Designing a nanobody against FliL

This site on FliL, a flagellar basal body-associated protein from Sphingomonadaceae, poses a mixed chemical problem. Its strands expose hydrophobic side chains beside backbone groups that need hydrogen bonds, and both acidic and basic residues lie nearby. A binder must cover the greasy surface without stranding the polar groups. All structures and binding outcomes here are computed predictions, with no affinity measurements behind them.

Target sequence: MIVITAAAALSSLAGGGMAAVGSPAPSGDSASFLNVSDITTPIFSPSGIDGSLSVSVAIQARDASMINDLREKMPELRAALLTTTLEFSRLYASGFQPVDAERLDEQLTAALQRVHPGAERALILKLSADPA

Starting nanobody: EVQLVESGGGLVQPGGSLRLSCAASDYTYSINLMGWYRQAPGKGREFVAAISSEGITHYADSVKGRFTISRDNSKNTVYLQMNSLRAEDTAVYYCAAATDTPYGPAYWGQGTQVTVSS

Predicted starting complex, target first:
């Protein structure tokens, strides 16, 4: 709708705006992150334990107002992540093939949301499967 | 404190492409995650994409297949390649970073405007 016709104005704004740094958080809708202690689970097979699956996760809060609630629920959130990772390792992981990070992330995110809707998304930071 | 500088926004026609950049500097703790959020007028800030320091990527459903996040390991710089842009992608795009501290806040850049309009 509005046509910006002044190329000089764009150049001025680009130059002037590049100096602003720091954390001028916009409104209270800013997202925040909660790091979770690393999770390591065994990978099972019919013959026993074939290796281990390790995952590091950050929880993206829906907004900053959720952070205190999420901290209070960290034990439940961590338990959900652990249970989900263990179920994933039983069903999909092998020490001998690549881990499907997208599938795991979808399952971790769903598990977090069942604990607290303010835990909007699991973001996998590190993921590895190691043979025994 | 982490400082984030975005660039690459602008005006583009539907179906077009833009590439956003975000450079991180001035940090004491390791940066575990960098990514992009966006905010359209009258709406809350929305997750777009993120990439971990190990290269693991995450995308919002609304941008999967059209946007690609990548990083330059040597520069703490992330890029968002935005293809097949649509009018609903119009927003201010904010770079965000998280460090390896527990419960840390996100660090934010000042934002760069992306406008998709014919």
């Amino acid at each position: 709708m509005i046509v910006i016709t002044a190329a000089a104005a764009l150049s001025s704004l680009a130059g002037g705006g590049m100096a602003a740094v720091g954390s001028p958080a916009p409104s209270g809708d800013s997202a925040s992150f909660l790091n979770v202690s690393d999770i390591t689970t065994p990978i099972f097979s019919p013959s026993g334990i074939d290796g281990s699956l390790s995952v590091s996760v950050a929880i993206q809060a829906r907004d900053a107002s959720m952070i205190n609630d999420l901290r209070e629920k960290m034990p439940e959130l961590r338990a959900a992540l652990l249970t989900t990772t263990l179920e994933f390792s039983r069903l999909y992981a092998s020490g001998f093939q690549p881990v499907d990070a997208e599938r795991l992330d979808e399952q971790l995110t769903a598990a977090l949301q069942r604990v607290h809707p303010g835990a909007e998304r699991a973001l996998i930071l590190k993921l590895s499967a190691d043979p025994a | 404190e982490v400082q984030l500088v975005e660039s690459g926004g602008g005006l583009v026609q539907p179906g077009g492409s833009l590439r956003l950049s975000c450079a991180a500097s001035d940090y004491t703790y390791s940066i575990n995650l960098m990514g992009w959020y966006r905010q359209a007028p009258g709406k809350g800030r929305e997750f777009v994409a993120a990439i971990s320091s190990e290269g693991i990527t995450h995308y919002a459903d609304s941008v999967k297949g059209r946007f690609t996040i990548s990083r330059d390991n040597s520069k703490n710089t992330v890029y968002l390649q935005m293809n097949s842009l649509r009018a609903e992608d119009t927003a201010v795009y904010y770079c965000a970073a998280a460090t390896d501290t527990p419960y840390g806040p996100a660090y934010w850049g000042q934002g760069t405007q992306v406008t998709v309009s014919s």

Numbering is sequential along each chain and follows no antibody scheme. Every mutation is in the binder, and each variant is compared with its parent, the best design so far.

1. Q: What do I56V in CDR2 and T99K in CDR3 do to the starting design?

A: They are predicted to diminish binding, so the parent stays. Binder I56 lies against target I124, K126 and L127, whereas the shorter valine reaches only I124. K99 also loses threonine's backbone hydrogen bond to target N35. Reduced packing is a plausible cause, though the mutations are not tested separately.

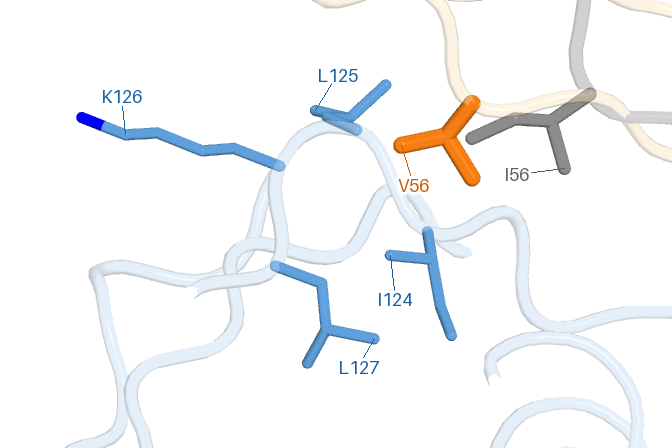
I56V is shown near target I124, K126 and L127, with the old side chain gray, the new one orange and target residues blue. In every panel, a dashed line is a polar contact in that particular model; a bond that most other predictions lack is treated as absent in the text.

2. Q: How do S52I in CDR2 and T101S in CDR3 fare?

A: The predicted effect is strongly negative. In the parent, S52 hydrogen-bonds to the backbone of target L125, and the T101 backbone bonds to target N35. The variant cannot be placed reliably on FliL. Isoleucine lacks a hydroxyl and may crowd the target strand.

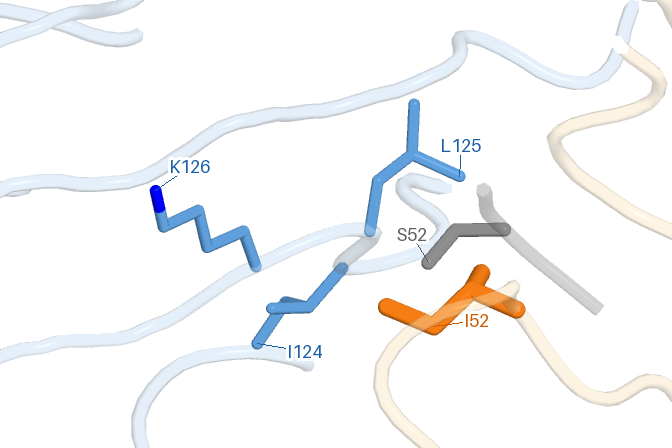
S52I is shown beside target I124, L125 and K126.

3. Q: What follows from I56N and Y59F in CDR2, with G104Q in CDR3?

A: The set is predicted to be very harmful. Polar N56 keeps target I124 but loses K126 and L127. Binder positions 59 and 104 only graze target R121 and F33, respectively, before and after. These contacts do not explain why the loss exceeds that of variant 1.

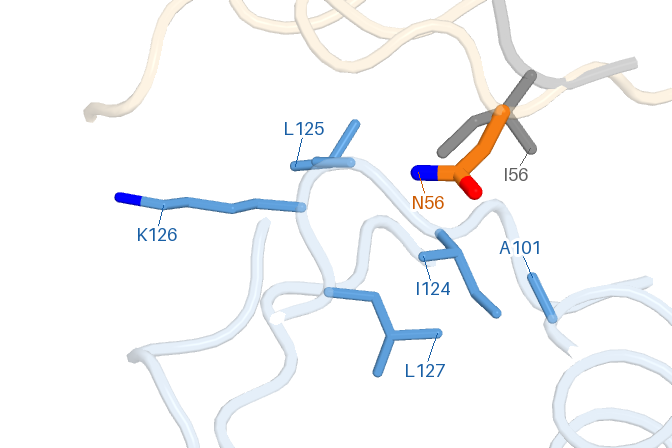
I56N appears with target A101 and I124 through L127.

4. Q: What happens with E54Q and H58R, both in CDR2?

A: They are predicted to boost binding, and both enter the parent. Q54 still rests against target K126 and adds a hydrogen bond to the L127 backbone. R58 trades histidine's contacts with target I124 for a salt bridge to D105 and hydrogen bonds to T109 and the A122 backbone. Arginine's long, cationic side chain suits these partners, despite the like charge of nearby target R121. The binder also shifts, bringing its A50 against target L123, and neither mutation can take sole credit.

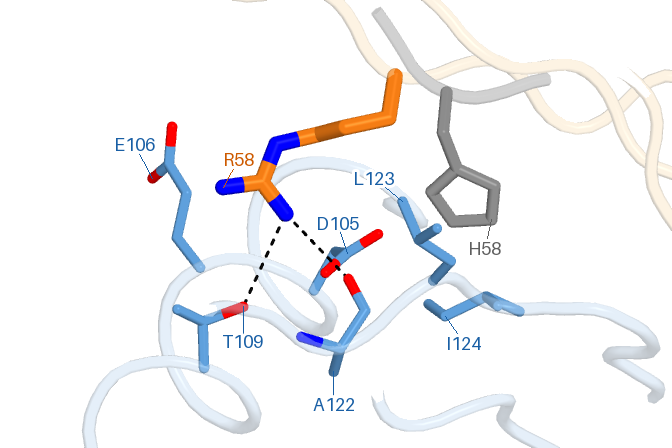
H58R is shown among target D105, T109, A122, L123 and I124.

5. Q: What is the effect of N32S in CDR1, with T101R and G104S in CDR3?

A: The predicted effect is positive, and all three carry forward. S32 preserves contact with target L125, and R101 keeps the backbone bond to target N35. Where glycine only brushed target F33, S104 forms a backbone-to-backbone hydrogen bond. As the binder shifts, its A106 takes over from its Y37 against target A31. The set may seat CDR3 better along this strand.

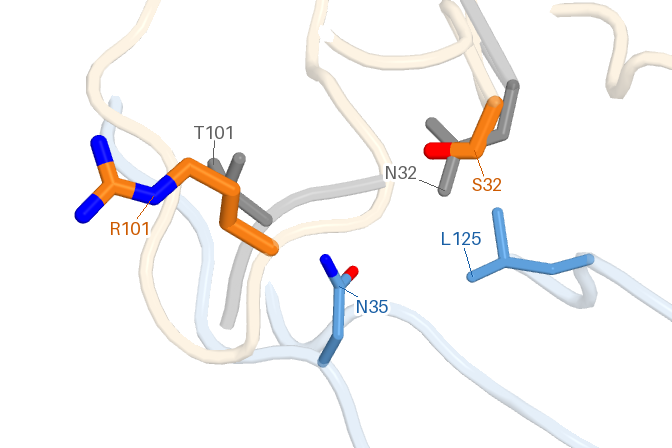
N32S and T101R are shown with target L125 and N35.

6. Q: How does the parent respond to Q54R and S104T?

A: Predicted binding diminishes sharply, and no dependable binding geometry emerges. Arginine would put a positive charge beside target K126, where Q54 rests. Threonine's branch might disturb the backbone bond between binder S104 and target F33.

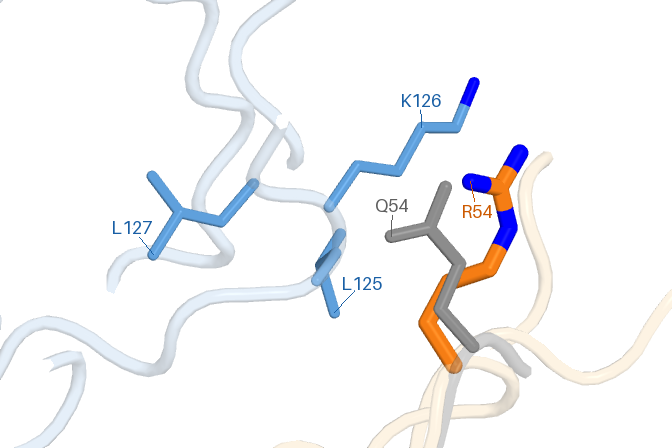
Q54R appears beside target L125, K126 and L127.

7. Q: What comes of combining R58K, P102K and S104F?

A: This is predicted to be very harmful, and the new contacts are uncertain. Lysine keeps the charge of R58 but may not span target D105 and A122 as arginine does. Binder P102 and S104 pair with the backbone of target N35 and F33, so replacing them could reshape CDR3.

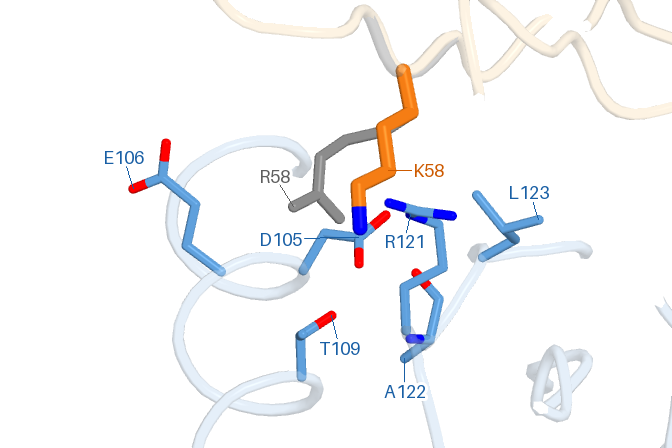
R58K, laid onto the parent's pose, is shown near target D105, T109 and A122.

8. Q: What do Y29S in CDR1, Q54E in CDR2 and A98I in CDR3 change?

A: They are predicted to be harmless but bring no clear gain, so the parent stays. Binder position 29 has no lasting contact in either form. E54 still meets target K126, and I98, like alanine, meets target F33. The binder shifts and its L33 loses target F33, so gains and losses may cancel.

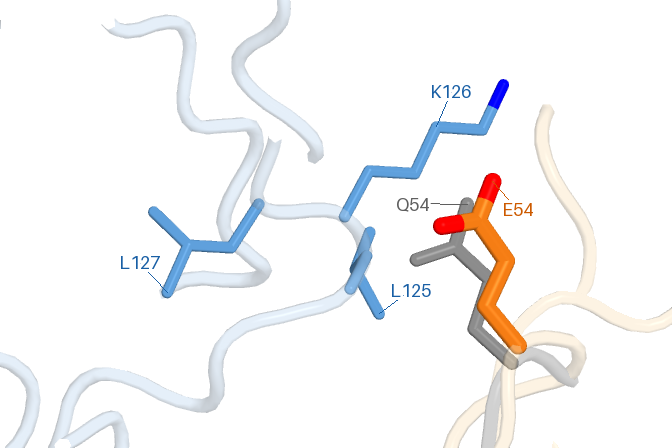
Q54E is shown with target L125, K126 and L127.

9. Q: How do two tyrosines, R58Y and R101Y, perform?

A: Their predicted effect is strongly negative, with no trustworthy placement of the binder. Neutral tyrosine cannot replace the salt bridge from R58 to target D105. R101 bonds to target N35 through its backbone, so the role of that side chain is less clear.

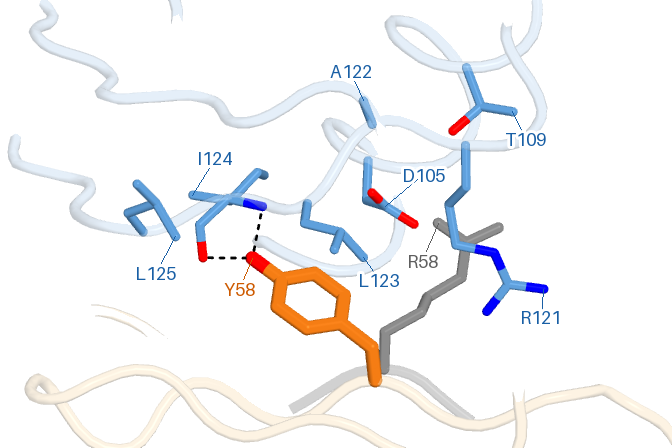
R58Y appears among target D105, T109, R121 and L123.

10. Q: What about three glutamines, I56Q, R101Q and A106Q?

A: They are predicted to diminish binding greatly, leaving the complex unresolved. Q56 would put a polar amide where isoleucine covers target I124, K126 and L127. Binder A106 fits against target A31 and F33, where glutamine may be too large. Whether Q101 keeps the bond to target N35 is unknown.

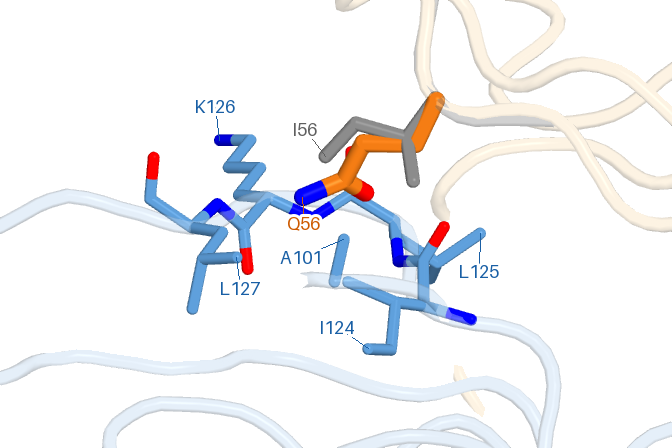
I56Q, overlaid on the parent's pose, is shown with target I124 through L127.

11. Q: What results when S32W accompanies R58Y?

A: The pair is predicted to be very harmful and yields no reliable interface. Tryptophan may be too bulky where S32 touches target L125, and tyrosine again removes the charge facing target D105. Both R58Y variants do badly, but neither isolates that mutation.

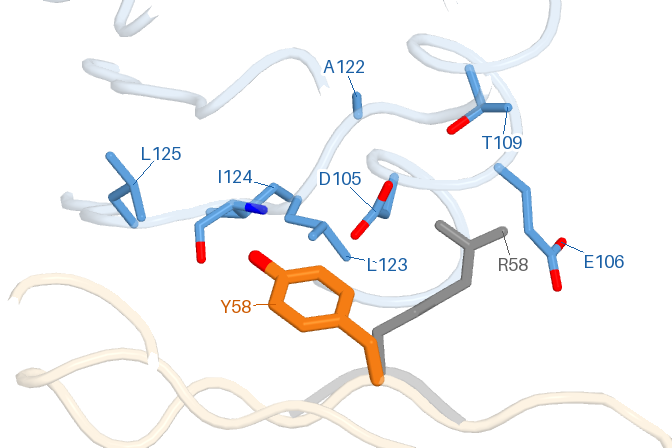
R58Y, placed on the parent's pose, is shown near target D105, T109 and L123.

12. Q: How do L33I in CDR1 and Q54V compare with the parent?

A: Predicted binding falls steeply, and the variant's position is uncertain. Binder L33 nestles among target F33, L123 and L125. Isoleucine is similarly hydrophobic but branches nearer the backbone, which may spoil the fit. Valine also shortens the side chain facing target K126.

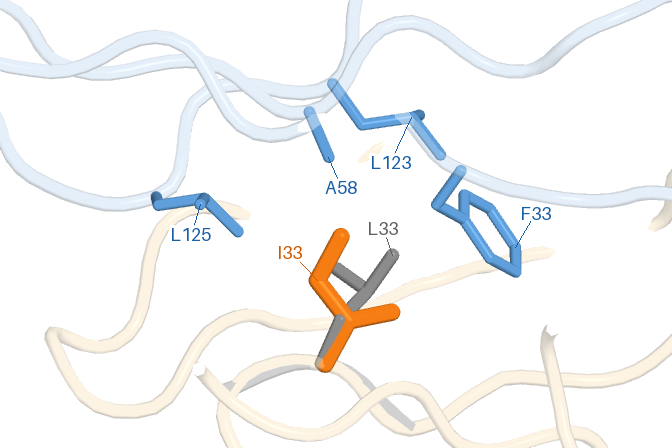
L33I, laid onto the parent's pose, appears with target F33, L123 and L125.

13. Q: What do I56N and R101N do together?

A: The predicted effect is strongly negative, with no settled complex to inspect. As in variant 3, asparagine may give up the packing of I56 against target K126 and L127. An effect of N101 on the backbone bond to target N35 cannot be excluded.

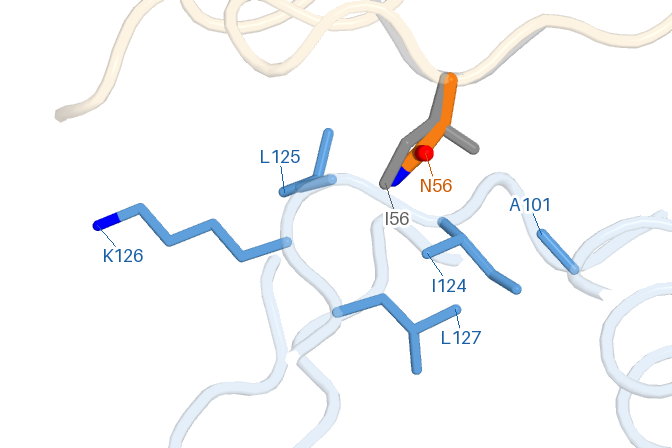
I56N, overlaid on the parent's pose, is shown beside target I124 through L127.

14. Q: What is the outcome of Q54M with A106I?

A: They are predicted to be very harmful, and the new contacts cannot be assigned. Binder A106 pairs with the backbone of target A31, and a bulky isoleucine could force the chains apart. Methionine also removes the amide beside target K126.

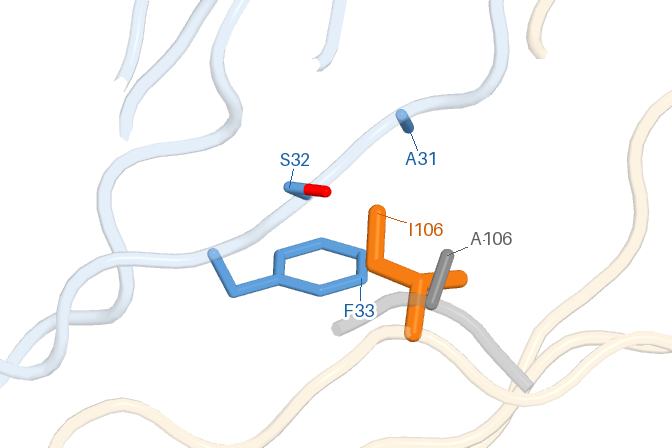
A106I, placed on the parent's pose, appears with target A31, S32 and F33.

15. Q: How does a variant with R58F, D100E and Y103Q fare?

A: It is predicted to diminish binding severely and has no credible docked structure. Phenylalanine cannot make the polar bonds of R58 to target D105 and A122. Q103 removes the ring lying against target L34 and R71. Binder D100 only skims target N35, offering little clue about D100E.

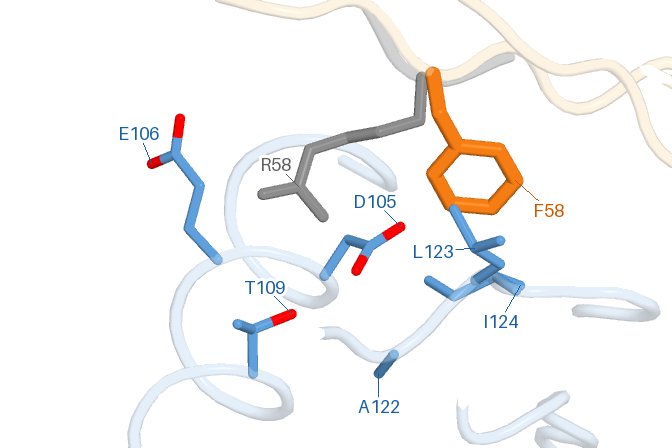
R58F, laid onto the parent's pose, is shown among target D105, T109, A122 and L123.

16. Q: What happens with T99V and P105E in CDR3?

A: The pair is predicted to be helpful, and both are kept. Proline made little contact with target S32, whereas E105 lies against it and forms a hydrogen bond, a good match for a polar serine. V99 gives up the backbone bond to target N35. Elsewhere, binder R45 meets target D29, binder R58 regains a hydrogen bond to target T109, and binder Y103 leaves target R71. The new contacts plausibly outweigh those lost.

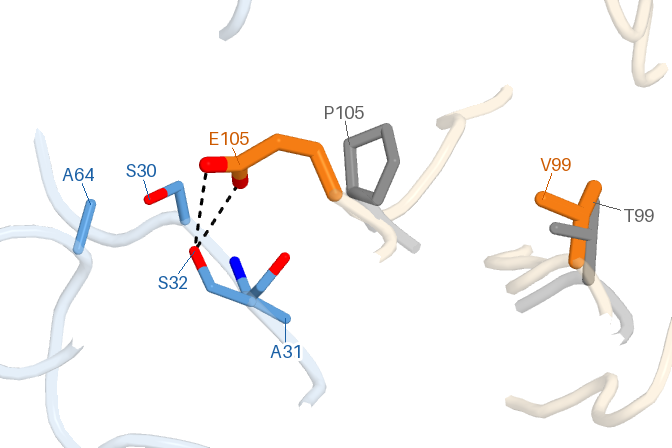
P105E and T99V are shown with target S30, A31, S32 and A64.

Variant 16 is the best design overall and is predicted to bind far better than the start. It carries N32S, E54Q, H58R, T99V, T101R, G104S and P105E.

Final nanobody: EVQLVESGGGLVQPGGSLRLSCAASDYTYSISLMGWYRQAPGKGREFVAAISSQGITRYADSVKGRFTISRDNSKNTVYLQMNSLRAEDTAVYYCAAAVDRPYSEAYWGQGTQVTVSS

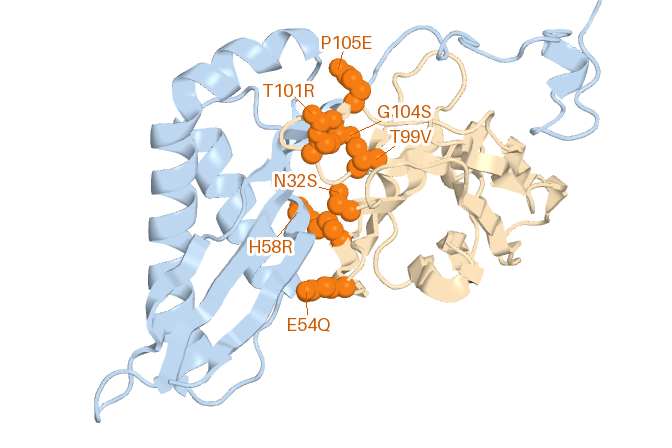
The whole final complex shows the target in pale blue and the binder in pale orange, with side chains that differ from the start as orange spheres.

The predictions favor a binder that covers the target's hydrophobic strand surface. Binder L33, F47, A50 and A98 together cover target F33, L123 and L125, while I56 spans target I124, K126 and L127 and aromatic Y103 meets target L34. Around this patch, they favor matched polar groups: a small hydroxyl at 52 for the target backbone, arginine at 58 for target D105 and T109, and lysine at 64 for target E102 and E106. Position 54 appears to accept glutamine or glutamate.

In CDR3, the favored design bonds through its backbone at 101, 102, 104 and 106 to target N35, F33 and A31, with small side chains at 104 and 106 and glutamate at 105. Because mutations always come in groups, single-position preferences remain inferences. With that caution, the predictions favor keeping L33 and R58, avoiding shorter or polar residues at 56, and avoiding added bulk at 52, 104 and 106.